Interviewer: The target is a YqcC family protein from Gammaproteobacteria, with this sequence: MTSTTPDRLYIAIAAELLDIRAEMSALQLWQSEAPCEEALASHAPFCVDTLEFTQWVQFVFLVRMHKVIEQRQPLPQSCDIAPMAEEYFKQHGGAGNALINSLRRVDDLISGRADAALKRAPLSS

The starting binder is a nanobody: QVQLQESGGGLVQPGGSLRLSCAASGSISSINQMGWYRQPPGKQREWVATIFIGGITLYADSVKGRFAISRDNAKNTVYLQMNDLKPEDTAVYYCNALRRGRRSWGQGTQVTVSS

The two are predicted to dock like this:
């Protein structure tokens, strides 16, 4: 069943996914080898029992979202990844901030908070 | 690298409560996540709960609302409060710490829920 989500939302999310990959690569967190299929099939939130957070982002979240966008599937109703990224990077100074911010923008776009952000556009400047 | 020792297991009736403790051999204030797993008789080990360095908690659906994970950094200890225990909660419970990509496991403590 095809989604009625506007193309501009899929495009905005896709741009953030590219930024997430680039930011993970810059942090040397982008892996060439995937975890085993059993680890990726975990039912725990964020595969917290089998994966590092960044492996979940690369091999579970990004893979799923690329398919959703490519096939115009309905977006998830909500997404709250940024808090987990904040936990992961808590002891890394500021190194993960760009990645955290990109994940937060994805959270907002998927959860429908982007319309609130658009209402704050500076019309008087 | 960090050594973990569980305690607090035992025999308890259905509906009862137990509090498990996991004492670490060093400071846990820098350990990003700690958690509890369990292995029921004849089954694979399964995830129960996780607590992150900043206090976020996650729970398996089977224990949500009945179990509570907490950490006390001053005592270098993680706890699992288990309430409303059921026979299916019978398992060896293992403490786990994830530090710099490596997991450390305790030896386990037996919890038996039986009439």
């Amino acid at each position: 069943m095809t989604s009625t989500t506007p193309d501009r939302l899929y495009i905005a999310i896709a741009a953030e996914l590219l930024d997430i990959r680039a930011e993970m690569s810059a942090l040397q967190l982008w892996q060439s080898e995937a975890p085993c299929e059993e680890a990726l099939a975990s039912h725990a939130p964020f595969c917290v029992d089998t994966l590092e957070f960044t492996q979940w982002v690369q091999f579970v979240f990004l893979v799923r979202m690329h398919k959703v966008i490519e096939q115009r599937q309905p977006l998830p109703q909500s997404c709250d990844i940024a808090p987990m990224a904040e936990e992961y990077f808590k002891q890394h100074g500021g190194a993960g901030n760009a990645l955290i911010n990109s994940l937060r923008r994805v959270d907002d776009l998927i959860s429908g908070r982007a319309d609130a952000a658009l209402k704050r556009a500076p019309l008087s400047s | 690298q960090v050594q973990l020792q569980e305690s607090g297991g035992g025999l308890v009736q259905p509906g009862g409560s137990l509090r498990l403790s996991c004492a670490a051999s060093g400071s846990i204030s820098s350990i990003n996540q700690m958690g509890w797993y369990r292995q029921p008789p004849g089954k694979q080990r399964e995830w129960v709960a996780t607590i992150f360095i900043g206090g976020i908690t996650l729970y398996a659906d089977s224990v949500k609302g009945r179990f509570a994970i907490s950490r006390d950094n001053a005592k270098n200890t993680v706890y699992l409060q288990m309430n409303d225990l059921k026979p299916e909660d019978t398992a060896v419970y293992y403490c786990n710490a994830l530090r710099r990509g490596r997991r450390s496991w305790g030896q386990g403590t037996q919890v038996t829920v039986s009439s």

Designer: Every structure and outcome here is a prediction, and none comes from measurement.

Interviewer: Numbering sequentially along each chain, without an antibody scheme, what does p.Leu98Ile/p.Gly101Phe do in the binder's CDR3?

Designer: Computed binding goes down sharply. Ile98 only grazes target Glu52, as leucine does, while Phe101 rests against that glutamate, which glycine hardly reaches. An aromatic ring may be a poor partner for a carboxylate. The starting nanobody remains the reference, the best design so far, on which each new one is built.

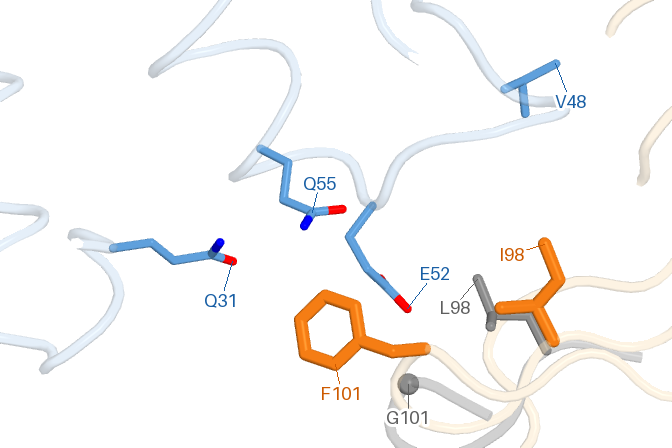
Binder p.Leu98Ile/p.Gly101Phe is shown with target Val48, Glu52 and Gln55, with old side chains gray, new ones orange and target residues blue. Only one of the repeated predictions is pictured each time, with dashes for its possible hydrogen bonds; the discussion ignores those that don't recur across predictions.

Interviewer: What about p.Ser29Asn/p.Ile53Pro, in CDR1 and CDR2?

Designer: It scores level with the reference and is not kept. Binder position 29 loses a faint contact with target Gln91. Ile53 lies against target Lys90 and Gln91, whereas proline just brushes Glu87 and Lys90, so that packing appears dispensable.

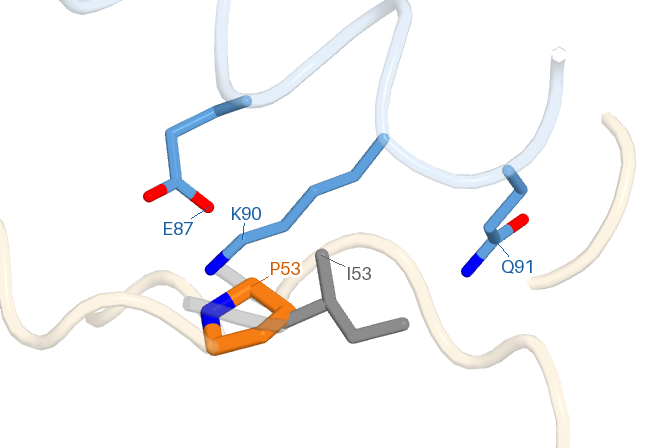
Binder p.Ile53Pro is shown with target Glu87, Lys90 and Gln91.

Interviewer: And p.Thr50Lys/p.Leu58Met, both in CDR2?

Designer: This scores far below the reference. Originally both residues touch target Val48, and Leu58 also meets target Pro45. The variant cannot be placed reliably, so its contacts are unknown, though a charged lysine may suit this nonpolar patch poorly.

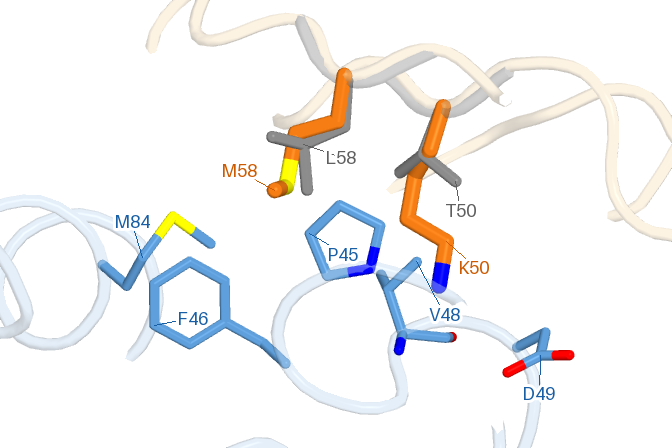
Binder p.Thr50Lys/p.Leu58Met is overlaid on the reference pose, with target Pro45, Phe46 and Val48.

Interviewer: How does p.Ile53Ser/p.Ile56Lys fare in the same loop?

Designer: Computed binding goes down. Ser53 gives up the packing against target Lys90 and Gln91. Lys56 still meets target Met84 and Glu87 but loses Pro83, and binder Leu58 loses target Pro45. Covering this helical surface may matter more than offering Glu87 an opposite charge.

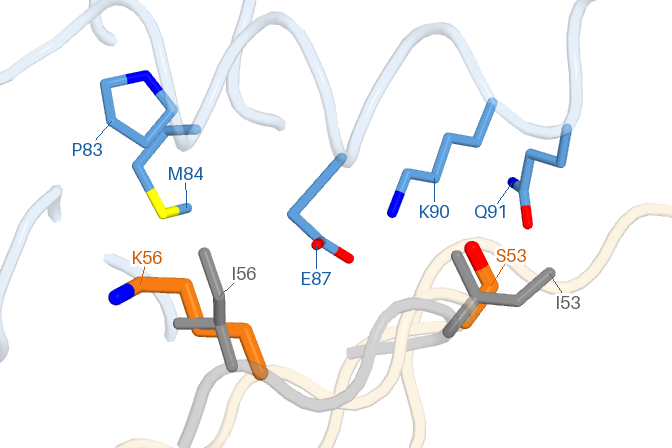
Binder p.Ile53Ser/p.Ile56Lys appears with target Pro83, Met84, Glu87, Lys90 and Gln91.

Interviewer: What happens with p.Asn32Trp/p.Arg103Leu, in CDR1 and CDR3?

Designer: The design scores far below the reference. Binder Asn32 and Arg103 hydrogen-bond to the target backbone at Glu87 and Val48, respectively, while the variant has no dependable predicted position. Leucine's side chain cannot donate that bond, and tryptophan may be too bulky.

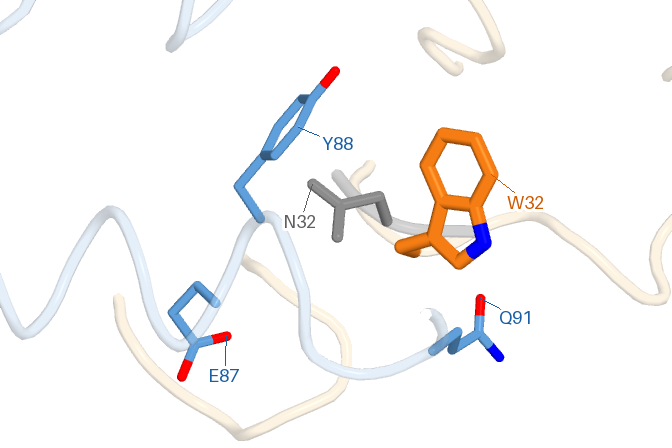
Binder p.Asn32Trp is overlaid on the reference pose, with target Glu87, Tyr88 and Gln91.

Interviewer: And p.Phe52Arg/p.Gly54His in CDR2?

Designer: Computed binding goes down steeply. In the reference, Phe52 spans target Val48, Met84 and Glu87, and the Gly54 backbone hydrogen-bonds to that glutamate. How the variant sits is uncertain, but replacing a ring with a charge between nonpolar residues is plausibly costly.

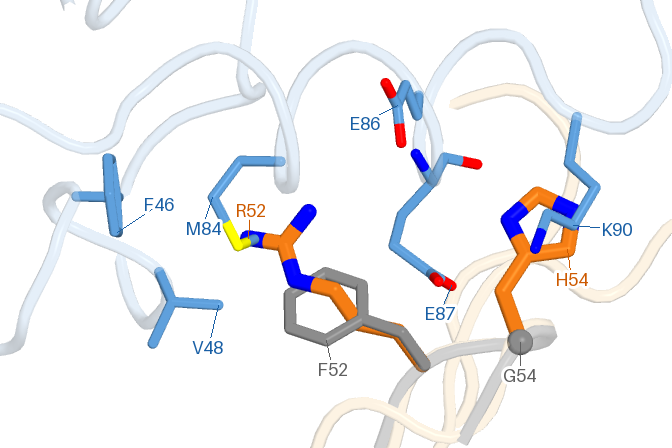
Binder p.Phe52Arg/p.Gly54His is overlaid on the reference pose, with target Val48, Met84 and Glu87.

Interviewer: What of p.Gly55Ala/p.Gly101His, in CDR2 and CDR3?

Designer: It scores below the reference. Ala55, like glycine, only skims target Glu87, while His101 gains packing and a hydrogen bond with target Glu52. The contacts don't explain the decline; perhaps one of these loops needs glycine's backbone freedom.

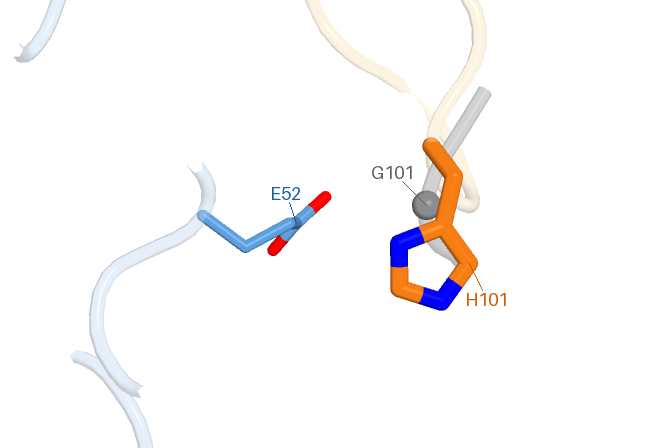
Binder p.Gly101His is shown with target Glu52.

Interviewer: How about p.Asn32Tyr/p.Ile56Met, in CDR1 and CDR2?

Designer: Computed binding goes up greatly, and this becomes the reference. Tyr32 trades asparagine's hydrogen bond for packing along target Glu87, Tyr88 and Gln91. Met56 covers target Pro83, Met84 and Glu87, as isoleucine does. The broad ring may fit the helix well, and flexible methionine may settle more comfortably, but their contributions cannot be separated.

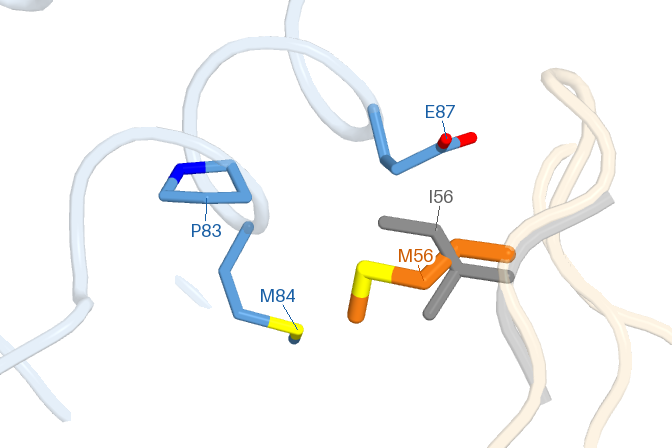
Binder p.Ile56Met appears with target Pro83, Met84 and Glu87.

Interviewer: With those carried forward, what does p.Leu58Ile/p.Gly101Thr do?

Designer: It scores far below the new reference. Ile58 retains leucine's contact with target Val48, and Thr101 makes fuller contact with target Glu52, so no lost contact accounts for it. Both new side chains branch next to the backbone, which might strain their loops.

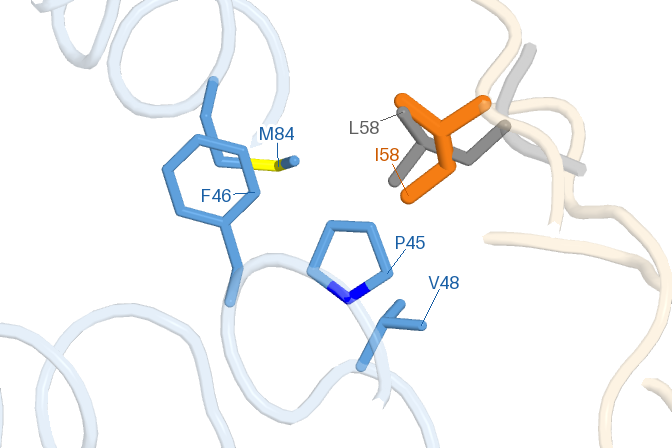
Binder p.Leu58Ile is shown with target Pro45, Phe46, Val48 and Met84.

Interviewer: And p.Leu58Phe/p.Leu98Lys?

Designer: Computed binding goes a long way down. Phe58 reaches beyond target Val48 to Pro45, Phe46 and Met84. Lys98 replaces a faint touch on target Glu52 with hydrogen bonds to the target backbone at Val48 and Leu51, and binder Tyr32, Gln33 and Tyr37 also gain hydrogen bonds. However, Tyr32 loses target Gln91, while target Val48 loses its packing with binder Thr50 and its bond with binder Arg103. The additions may disturb a better arrangement.

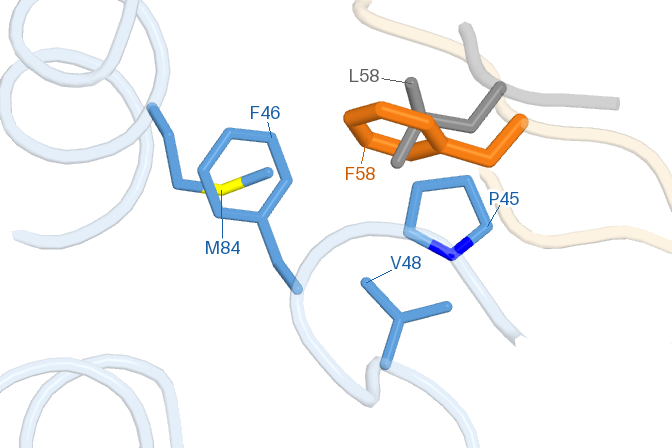
Binder p.Leu58Phe is shown with target Pro45, Phe46, Val48 and Met84.

Interviewer: Where does p.Tyr32Gln/p.Gly101Tyr score?

Designer: Below the reference. Gln32 loses tyrosine's packing on target Glu87, Tyr88 and Gln91, and merely grazes Glu52. Tyr101 lies against target Glu52 and Gln55 and bonds to Glu52 through its own backbone. Those gains may not offset losing the ring at 32, or replacing glycine may carry its own cost.

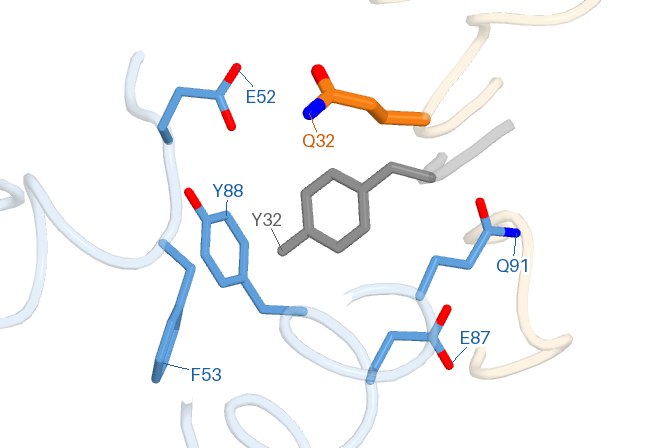
Binder p.Tyr32Gln appears with target Glu52, Glu87, Tyr88 and Gln91.

Interviewer: What does p.Ile53Ser/p.Leu58Phe give?

Designer: A design scoring far below the reference. Ser53 loses target Lys90 but touches and hydrogen-bonds to Gln91. Phe58 exchanges target Val48 for Pro45, Phe46 and Met84. Both designs containing Phe58 fare badly, suggesting the ring is too large here, though neither isolates it.

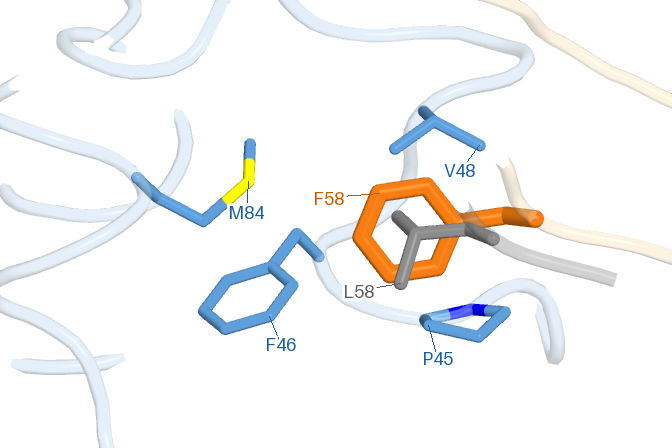
Binder p.Leu58Phe is drawn with target Pro45, Phe46, Val48 and Met84.

Interviewer: And p.Gly54Ser/p.Met56Lys?

Designer: Computed binding goes down. Ser54 keeps the backbone bond to target Glu87 and adds another, but Lys56 scarcely reaches target Pro83, Met84 and Glu87, which methionine covers. Binder Thr50 and Phe52 also lose target Val48, although binder Gly101 gains a backbone bond to target Glu52. Lost nonpolar packing seems to outweigh the new bonds.

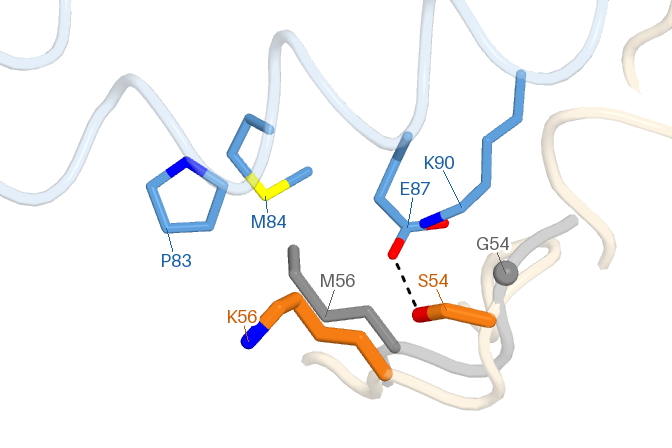
Binder p.Gly54Ser/p.Met56Lys is shown with target Pro83, Met84 and Glu87.

Interviewer: How does p.Tyr32Leu/p.Gly54Ala compare?

Designer: It scores far below the reference. Of tyrosine's contacts, Leu32 keeps only a trace of the one with target Gln91, against which binder Ile53 no longer packs. Ala54 loses the backbone bond and just brushes target Glu87 and Lys90. Both substitutions plausibly loosen the modelled hold on this helix.

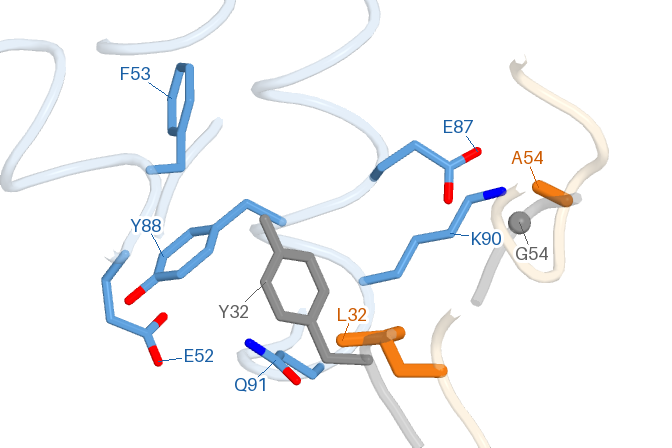
Binder p.Tyr32Leu/p.Gly54Ala appears with target Glu87, Tyr88, Lys90 and Gln91.

Interviewer: What about p.Leu98His/p.Arg100Asn in CDR3?

Designer: This scores above the reference and replaces it. His98 hydrogen-bonds to target Glu52, which leucine hardly reaches, while Asn100, like arginine, only skims target Gln91. Binder Thr50 and Ile53 lose their packing on target Val48 and Gln91, respectively. A polar partner for the carboxylate may explain the gain, but Asn100 could contribute too.

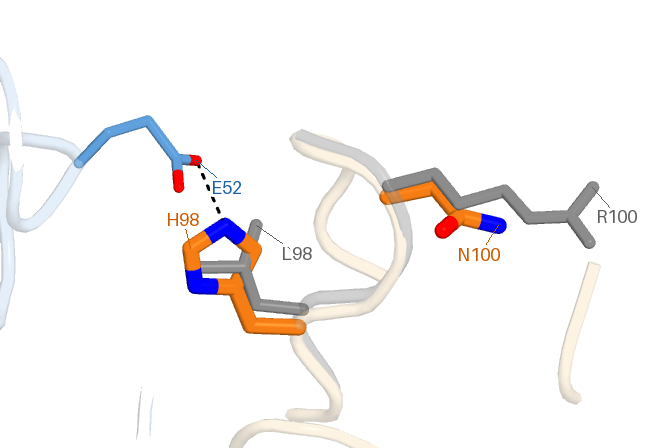
Binder p.Leu98His/p.Arg100Asn is shown with target Glu52.

Interviewer: On that reference, what does p.Gly54Gln/p.Leu58Gln do?

Designer: Computed binding goes down heavily, and the nanobody shifts on the target. Gln54 rests against target Glu87 without glycine's backbone bond, and binder Met56 loses its own backbone bond to that glutamate. Gln58 touches target Pro45, as leucine does in this reference, but an amide may suit that nonpolar ring less well.

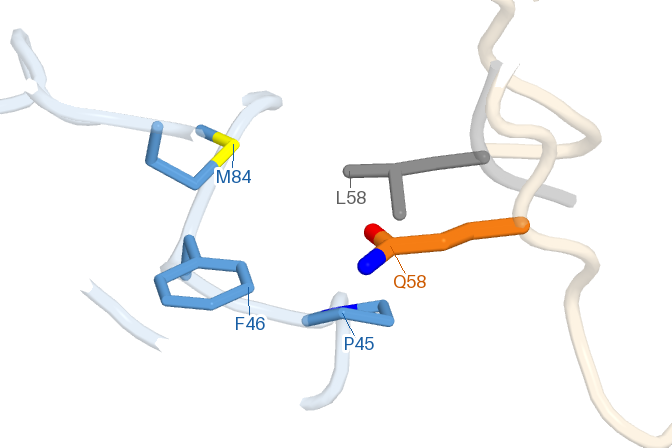
Binder p.Leu58Gln is shown with target Pro45, Phe46 and Met84.

Interviewer: Which design is best overall?

Designer: The one carrying p.Asn32Tyr/p.Ile56Met/p.Leu98His/p.Arg100Asn. It scores far above the start, and its interface is predicted with confidence.

Its sequence is: QVQLQESGGGLVQPGGSLRLSCAASGSISSIYQMGWYRQPPGKQREWVATIFIGGMTLYADSVKGRFAISRDNAKNTVYLQMNDLKPEDTAVYYCNAHRNGRRSWGQGTQVTVSS

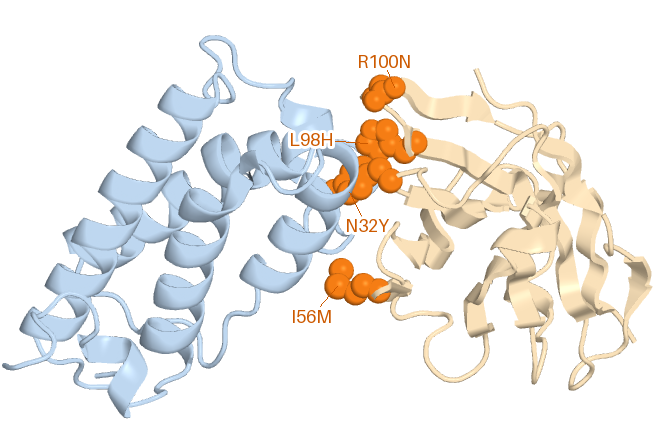
The whole final complex shows the target in pale blue and the binder in pale orange, with side chains that differ from the start as orange spheres.

Interviewer: What does this target want from a binder?

Designer: The predictions favor aromatic and nonpolar cover for the target's helical surface from Pro83 to Gln91. Binder Tyr32 and Met56 supply it, along with Phe52, which bridges to target Val48. Glycine is favored at binder position 54, where its backbone, like that of Met56, bonds to target Glu87. Binder position 53 seems more forgiving, since a design with proline there holds level.

On the target's loop, binder framework residue Trp47 covers Ala44, Pro45, Val48 and Asp49, and binder Tyr37 meets Asp49, though no substitution tests either. The predictions also favor leucine at binder position 58 against target Pro45, and hydrogen-bond donors in CDR3: His98 for target Glu52 and Arg103 for the backbone of target Val48.

In the binder, they disfavor replacing Gly54, Leu58 or Gly101, putting positive charge at 50, 52 or 56, and exchanging Tyr32 for glutamine or leucine. Each warning is an inference from paired substitutions. Extra contacts alone are a poor guide, because several designs gain them while computed binding goes down.